The target is a bacterial DUF1844 domain-containing protein.

Target sequence: MSSGDEKRGETFVMRGEARSASEESISFSTFIVGLGTAVLIHLGGAPNPETGQTEKDLPLARQNLDLLSMLRAKTRGNLTAEEEKLFDGLLADLRLRYVEATKR

Starting minibinder sequence: MSLSGRERRRLRLRRRTRYNINWWKYAAEYLAELLRHFERAGEPPDARLAREAVEYNTRQRERLKRLLKLI

Predicted structure:
């Protein structure tokens, strides 16, 4: 019954209909950059959005970086080539920043 | 001179909204930095994908700025 029948097309409403917030659902690439931004903030690479001050919280940065690493492993085989490229570059950048932040 | 419960809720909403405005700004700036890094390394991602992500962040920030004016 639901095997790619015209009923799927029946609910498809295109043609520039309402551009609600739900129609702007987050892409995977935007999502992982968002998570990476949190790590960047904890590494002192951007100001804390609430205080406006640059602060370091290396233990929290490490915990969230480890979370991103786990997410990279869990998504193996399920990412587009561009998503993989971005995710790998993101992790490489954050790992370098983490090492630099520990050197003082 | 205590604030009403409604006023305290409004102030919390405004504070959270300002936080999110700044967060989307930093996310967009970080993405731009990553893209420049990929270009210098000779491995840029698809320009369409990158542009769409930047535009999404910008739209979210603008929506929040409009909300802030209303509250």
């Amino acid at each position: 019954m639901s095997s790619g029948d015209e009923k799927r097309g029946e609910t498809f409403v295109m043609r520039g209909e309402a551009r609600s917030a739900s129609e702007e659902s987050i892409s995977f690439s935007t999502f992982i950059v968002g998570l990476g931004t949190a790590v960047l903030i904890h590494l002192g690479g951007a100001p804390n959005p609430e205080t406006g001050q640059t602060e370091k919280d290396l233990p929290l940065a490490r915990q969230n970086l480890d979370l991103l690493s786990m997410l990279r492993a869990k998504t193996r085989g399920n990412l587009t080539a561009e998503e993989e490229k971005l995710f790998d570059g993101l992790l490489a950048d954050l790992r370098l920043r983490y090492v630099e932040a520990t050197k003082r | 001179m205590s604030l009403s419960g409604r006023e305290r809720r409004r102030l919390r909403l405004r504070r959270r909204t300002r936080y999110n405005i700044n967060w989307w700004k930093y996310a967009a700036e970080y993405l731009a930095e990553l893209l420049r890094h990929f270009e210098r390394a000779g491995e840029p991602p698809d320009a369409r994908l990158a542009r769409e992500a930047v535009e999404y962040n910008t739209r979210q920030r603008e929506r929040l700025k409009r909300l802030l004016k209303l509250i």

All structures and outcomes here are computed predictions, and none has been tested by experiment.

What happens when R15L puts a leucine in the binder's first helix? Predicted binding is weaker than for the parent sequence, meaning the best design so far, which here is the starting one. The binder's Arg15 forms a salt bridge with Glu50 in a target loop, a pairing that uncharged leucine cannot make. That loss is a plausible cause, although the mutant cannot be placed reliably on the target.

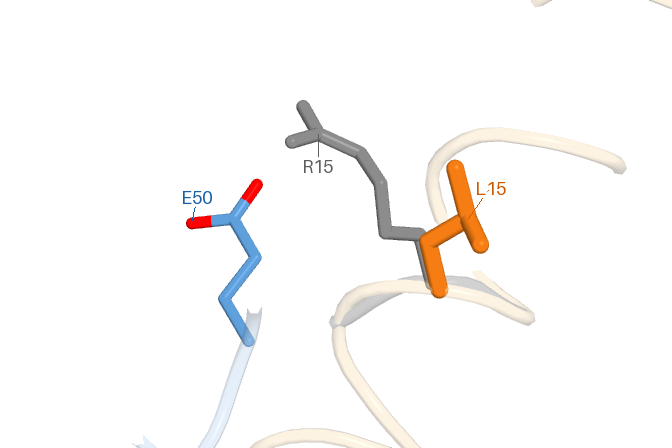
R15L is laid onto the parent's pose near target Glu50, with the old side chain gray, the new one orange and the target's residues blue. Only one of the repeated predictions is pictured each time, with dashes for its possible hydrogen bonds; the description keeps to bonds found in a majority of the models.

How does leucine fare one turn along the same helix, in Y19L? This mutant comes out far behind in the prediction. The binder's Tyr19 rests against Pro49 and Glu50 of that target loop. With leucine, the binder's position is too uncertain to say which contacts survive or why the setback is so large, and tyrosine stays.

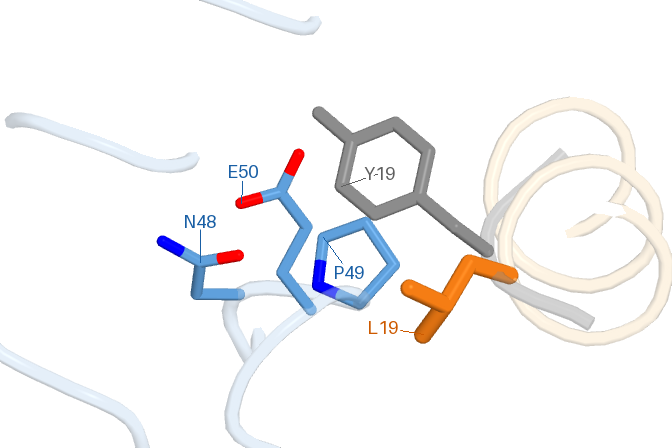
Y19L is shown with target Asn48, Pro49 and Glu50.

What does a smaller ring do in W24H, also in the first helix? The mutant is predicted to bind more tightly, and it becomes the parent sequence. The binder's Trp24 only grazes target Thr30, and histidine makes no consistent contact with the target. The large ring appears dispensable, but the contacts do not explain the gain.

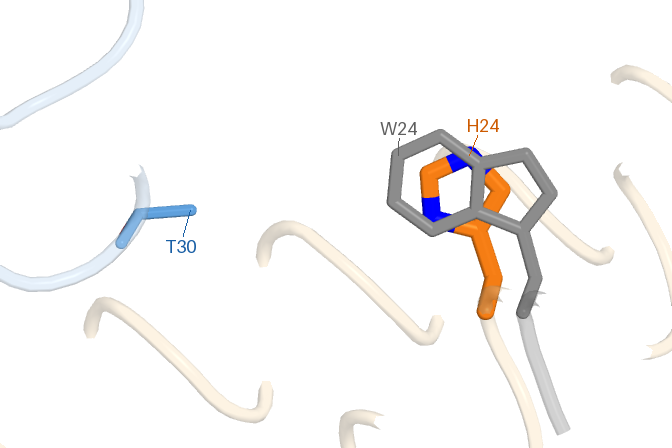
W24H is shown beside target Thr30.

Does it matter if P45G exchanges proline for glycine at the start of the binder's second helix? The change is predicted to impair binding and is dropped. Pro45 has no regular target partner here, and glycine just brushes target Glu82. Elsewhere, binder Asp46 shifts its packing from target Glu82 to Lys85, binder Arg48 gains a salt bridge to Glu82, and binder Arg15 loses its hold on target Glu50. Glycine is far more flexible than proline, so it may let the binder settle differently.

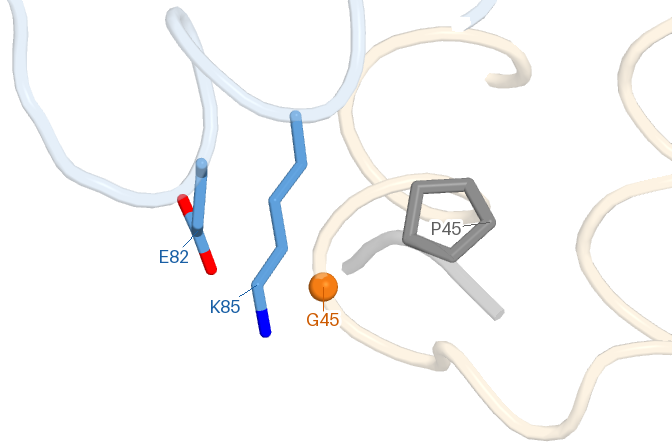
P45G is shown with target Glu82 and Lys85.

What follows from reversing a charge in the first helix with E33K? The mutant is predicted to bind more weakly. The binder's Glu33 forms a salt bridge with Arg97 on a target helix, whereas lysine finds no lasting partner and would be expected to repel arginine. Binder Leu49 also parts from target Ser29, and binder Tyr56 from target Ile26. The acidic side chain stays.

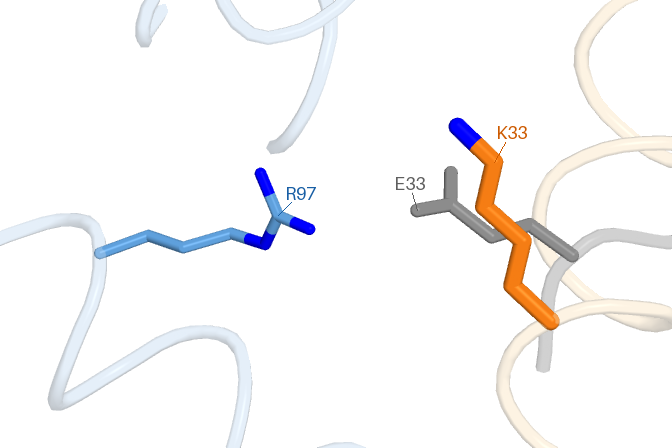
E33K is shown beside target Arg97.

What is the effect of adding a hydroxyl with F38Y, late in the first helix? It is predicted to be harmful. The binder's Phe38 lies against target Leu86 and Gly89. Tyrosine stays on Gly89 and forms a hydrogen bond to its backbone, but it leaves Leu86, and binder Tyr56 loses touch with target Ile26. The new hydrogen bond apparently does not repay the lost hydrophobic packing.

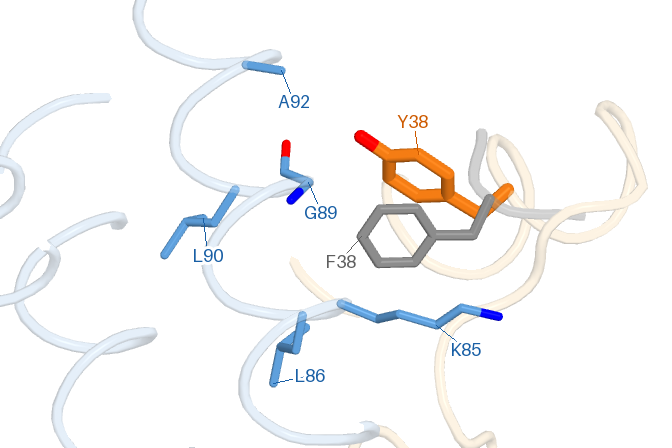
F38Y is shown among target Lys85, Leu86, Gly89, Leu90 and Ala92.

How does the first helix take a polar-to-hydrophobic change, N22I? Predicted binding is about the same, so the parent sequence stands. The binder's Asn22 touches target Pro49 and hydrogen-bonds to its backbone. Isoleucine keeps the packing without the bond, while binder Tyr26 gains a hydrogen bond to the backbone of target Pro47. One bond may be making up for the other.

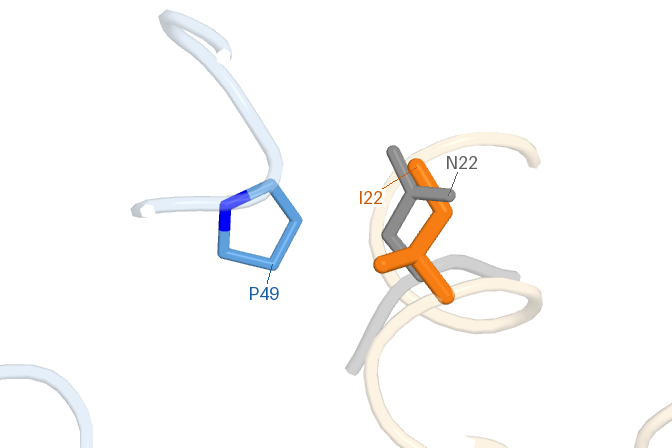
N22I is shown beside target Pro49.

What if binder position 38 carries a negative charge, as in F38E? The mutant comes out behind in the prediction. Glutamate gives up phenylalanine's contacts with target Leu86 and Gly89 and makes no stable ones of its own, although binder Arg48 gains a salt bridge to target Glu82. Both tyrosine and glutamate lose Leu86, which suggests that covering this nonpolar side chain is an important part of what Phe38 does.

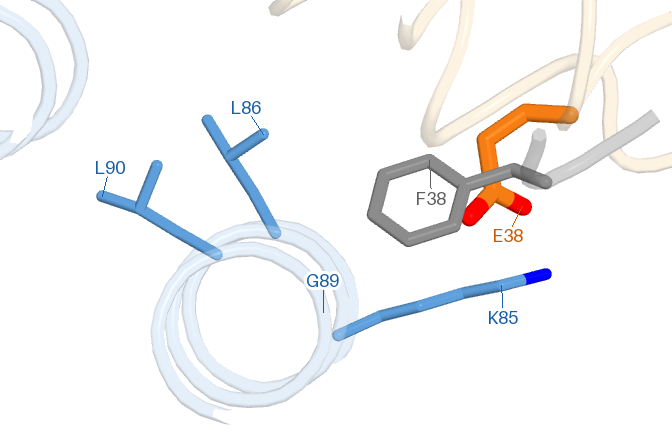
F38E is shown with target Lys85, Leu86, Gly89 and Leu90.

Does L70R, at the far end of the second helix, make a difference? It is predicted to be harmless but brings no gain, and it is not kept. Neither leucine nor arginine holds a contact with the target, which probably explains why such different side chains fare alike.

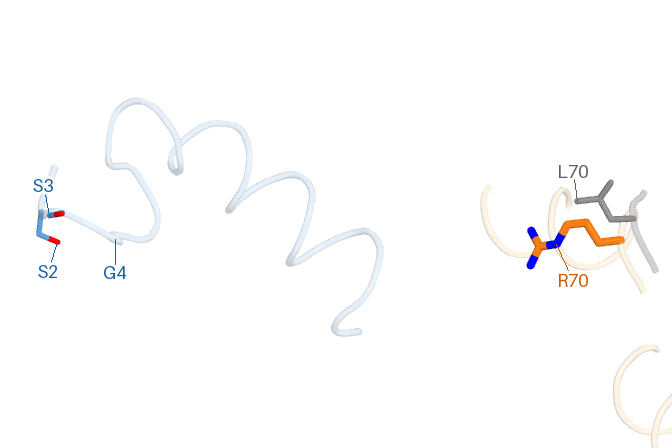
L70R is shown with target Ser2, Ser3 and Gly4.

What comes of removing a hydroxyl from the first helix with Y30F? Predicted binding is weaker. The binder's Tyr30 nestles against target Gly36, Leu40, Leu90, Asp93 and Leu94, all in helices, and hydrogen-bonds to Asp93. Phenylalanine preserves the nonpolar contacts but loses both the bond and the packing with Asp93. The site seems to suit tyrosine because it offers a hydrophobic bed for the ring and a polar partner for its tip.

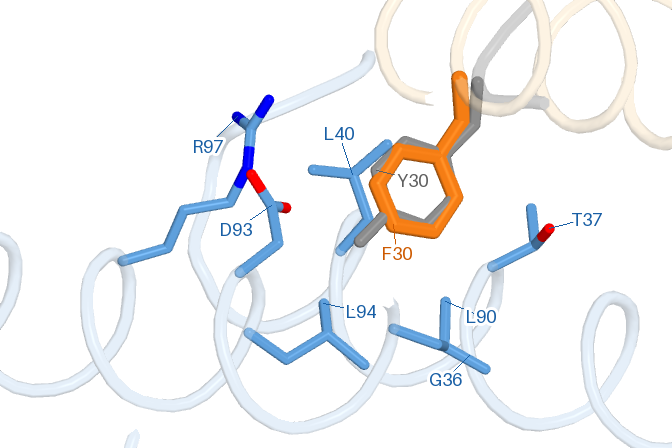
Y30F is shown among target Gly36, Leu40, Leu90, Asp93 and Leu94.

How does an aromatic ring compare with arginine in R63Y, in the second helix? This change is predicted to impair binding. The binder's Arg63 makes a salt bridge with Glu24 in a target loop, while tyrosine has no persistent contact there. Losing the positive charge near that glutamate is the likely cost, and arginine remains.

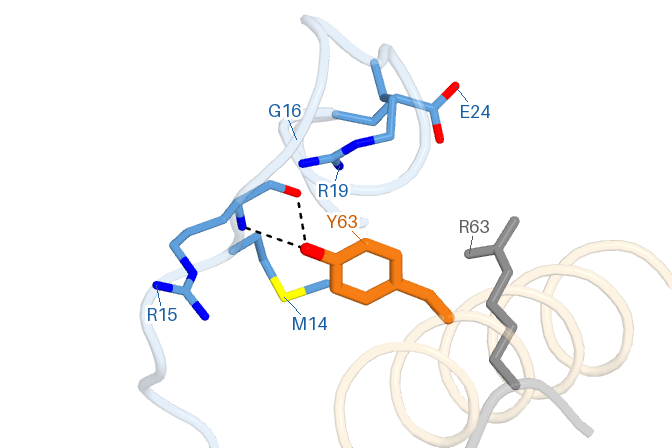
R63Y is shown with target Met14, Arg15, Gly16, Arg19 and Glu24.

What happens when W23F trades one aromatic side chain for another in the first helix? Predicted binding is stronger, and the change joins W24H in the parent sequence. The binder's Trp23 touches target Gly34, Thr37 and Ile41. Phenylalanine keeps these neighbors and also reaches target Ala38 and Pro49. The smaller ring may sit more snugly between the target's helix and loop, so a bigger side chain need not mean fuller contact.

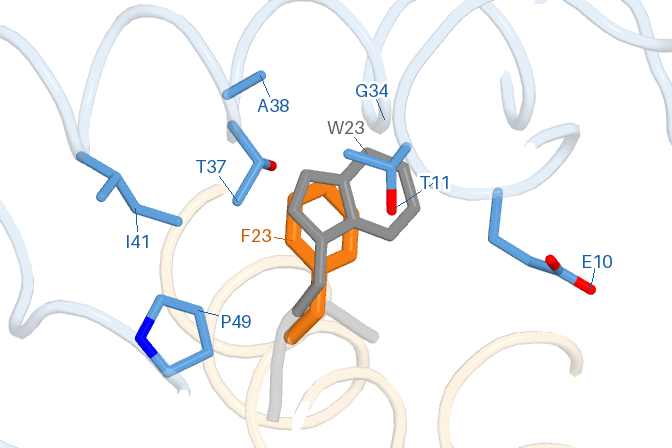
W23F is shown among target Gly34, Thr37, Ala38, Ile41 and Pro49.

What about R63K, which changes the side chain but keeps its charge? The mutant comes out level in the prediction and is not adopted. In the current parent sequence, binder Arg63 no longer holds a steady contact. Lysine makes the salt bridge to target Glu24, while binder Tyr30 slips away from target Gly36. Taken with R63Y, this suggests that either positive residue serves here, even though the bridge itself comes and goes.

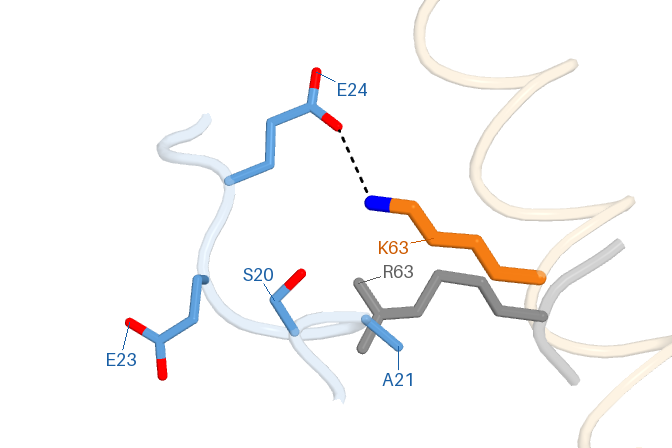
R63K is shown with target Ser20, Ala21, Glu23 and Glu24.

How does a long, charged side chain do in the first helix with A27R? The mutant is predicted to bind more weakly. The binder's Ala27 sits against target Thr37, whereas arginine stretches along Thr30, Val33 and Gly34 of that target helix. Meanwhile binder Phe23 loses target Ala38, and binder Ala53 loses target Thr30. The added bulk probably disturbs a close fit that alanine allows.

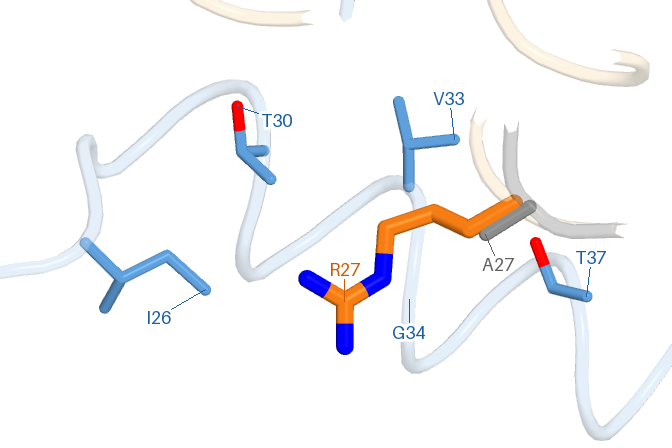
A27R is shown with target Ile26, Thr30, Val33, Gly34 and Thr37.

What does L49D do by bringing an acid into the second helix? Predicted binding is essentially unchanged, and leucine stays. The binder's Leu49 leans on target Ser29 and Glu82. Aspartate keeps the contact with Ser29 and adds a hydrogen bond to it, but puts a negative charge near target Glu82 and Glu83. Binder Tyr30 also loses target Gly36. The gain and the costs may roughly cancel.

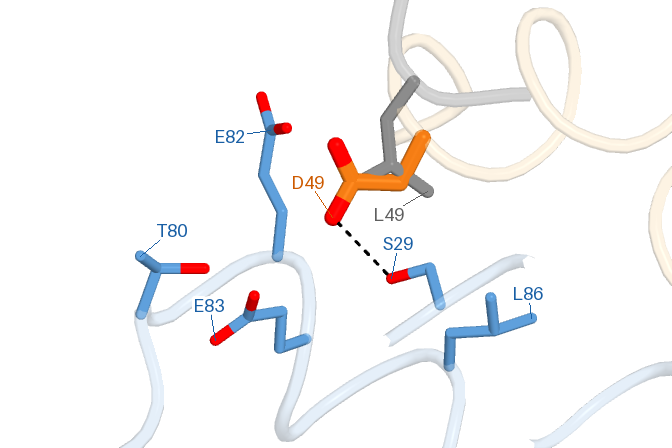
L49D is shown with target Ser29, Thr80, Glu82, Glu83 and Leu86.

What is the result of shortening a hydrophobic side chain in the first helix with L31A? The mutant comes out ahead in the prediction and becomes the parent sequence. The binder's Leu31 presses on target Val33, which alanine scarcely reaches. Binder Ala53, in the second helix, now meets Val33 instead, while binder Asp46 loses its backbone hydrogen bond to target Glu82. Removing bulk from one helix may let the other settle closer to this patch.

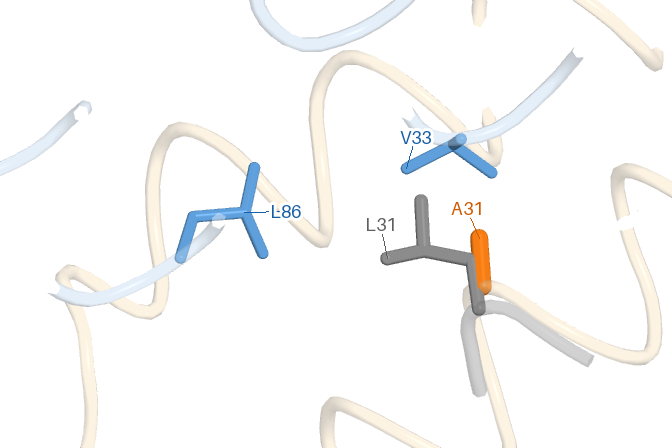
L31A is shown with target Val33 and Leu86.

And if D46A removes a charge near the start of the second helix? The change is predicted to improve binding and is carried forward. The binder's Asp46 lies against target Glu82, placing negative charges side by side. Alanine rests on target Lys85 instead. Binder Phe38 and the binder's loop residue Glu43 also come into contact with Lys85, with Glu43 forming a salt bridge. Relief from repulsion plausibly lets this part of the binder close around the lysine.

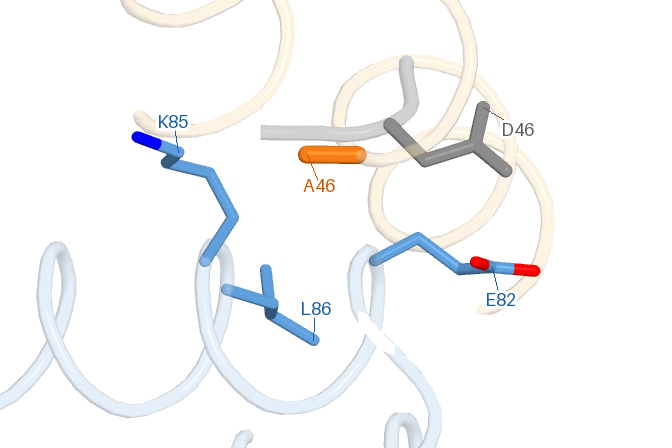
D46A is shown with target Glu82, Lys85 and Leu86.

Does the length of an acidic side chain matter in E52D, in the second helix? The mutant is predicted to bind about as well as the parent sequence, which is retained. Glutamate and aspartate both only skim target Thr30, so a change that preserves the charge seems to have little to disturb.

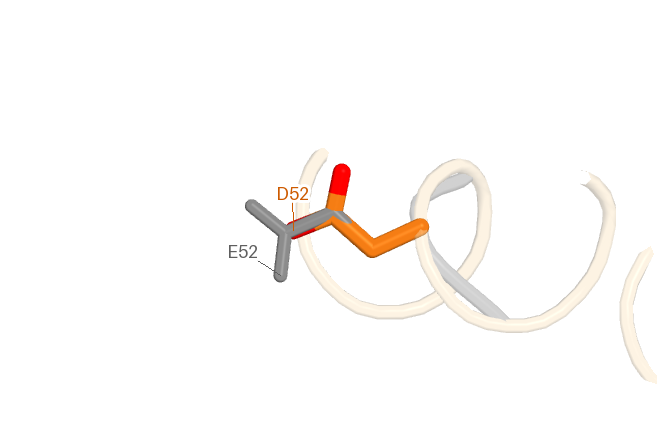
E52D is shown with no target residue close enough to be drawn.

How does a small polar residue fare in the first helix with Y19N? Predicted binding holds about steady, and tyrosine is kept. Asparagine still touches target Glu50 but gives up tyrosine's contact with target Pro49, and binder Arg15 stops packing against Glu50. An aromatic ring is therefore not essential in this setting. A polar group may suit the spot better than leucine does, but Y19L comes from a different parent sequence, so the comparison is uncertain.

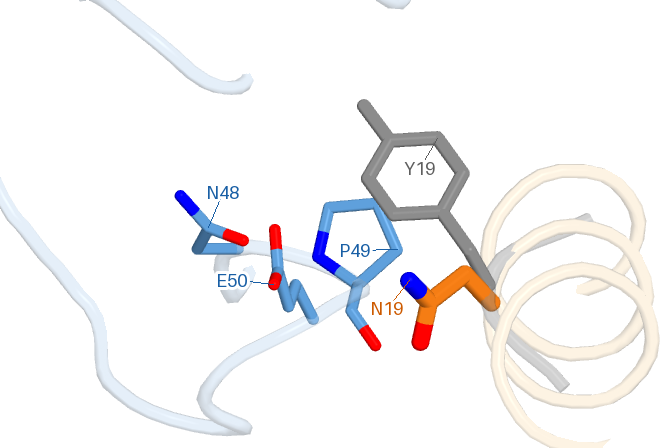
Y19N is shown with target Asn48, Pro49 and Glu50.

The best design overall carries W23F, W24H, L31A and D46A. It comes out far ahead of the starting design in the prediction, and its interface is modelled with confidence.

Final sequence: MSLSGRERRRLRLRRRTRYNINFHKYAAEYAAELLRHFERAGEPPAARLAREAVEYNTRQRERLKRLLKLI

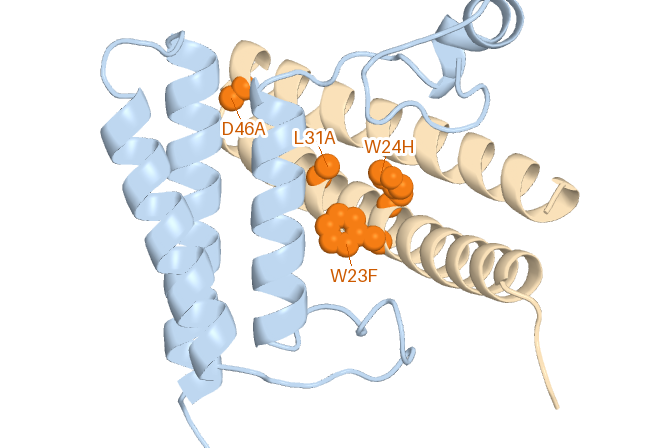
The whole final complex is shown with the target pale blue, the binder pale orange and the side chains that differ from the start as orange spheres.

Against this target, the predictions favor a binder whose first helix lays well-fitted aromatic rings on the target's helices. Phenylalanine at binder position 23 covers target Gly34, Thr37, Ala38 and Ile41. Tyrosine at 30 sits among target Leu40, Leu90 and Leu94 and hydrogen-bonds to Asp93, and phenylalanine at 38 covers target Leu86. Between these rings, alanine is favored at 27 and 31, apparently because it allows a close approach. Histidine is preferred to tryptophan at 24, for reasons the contacts leave open.

Around that core, the predictions favor complementary charges: binder Arg15 for target Glu50, binder Glu33 for target Arg97, and arginine or lysine at binder position 63 near target Glu24. The second helix does best starting with Pro45 and an uncharged Ala46, an arrangement in which binder Glu43 pairs with target Lys85. Beside the target's Pro49 and Glu50, binder position 19 accepts tyrosine or asparagine, and binder positions 22, 49, 52 and 70 tolerate the changes tried. The choices the predictions argue against are leucine at 19, a long arginine at 27, loss of the hydroxyl at 30, tyrosine or glutamate at 38, glycine at 45, and giving up the matching charges at 15, 33 or 63.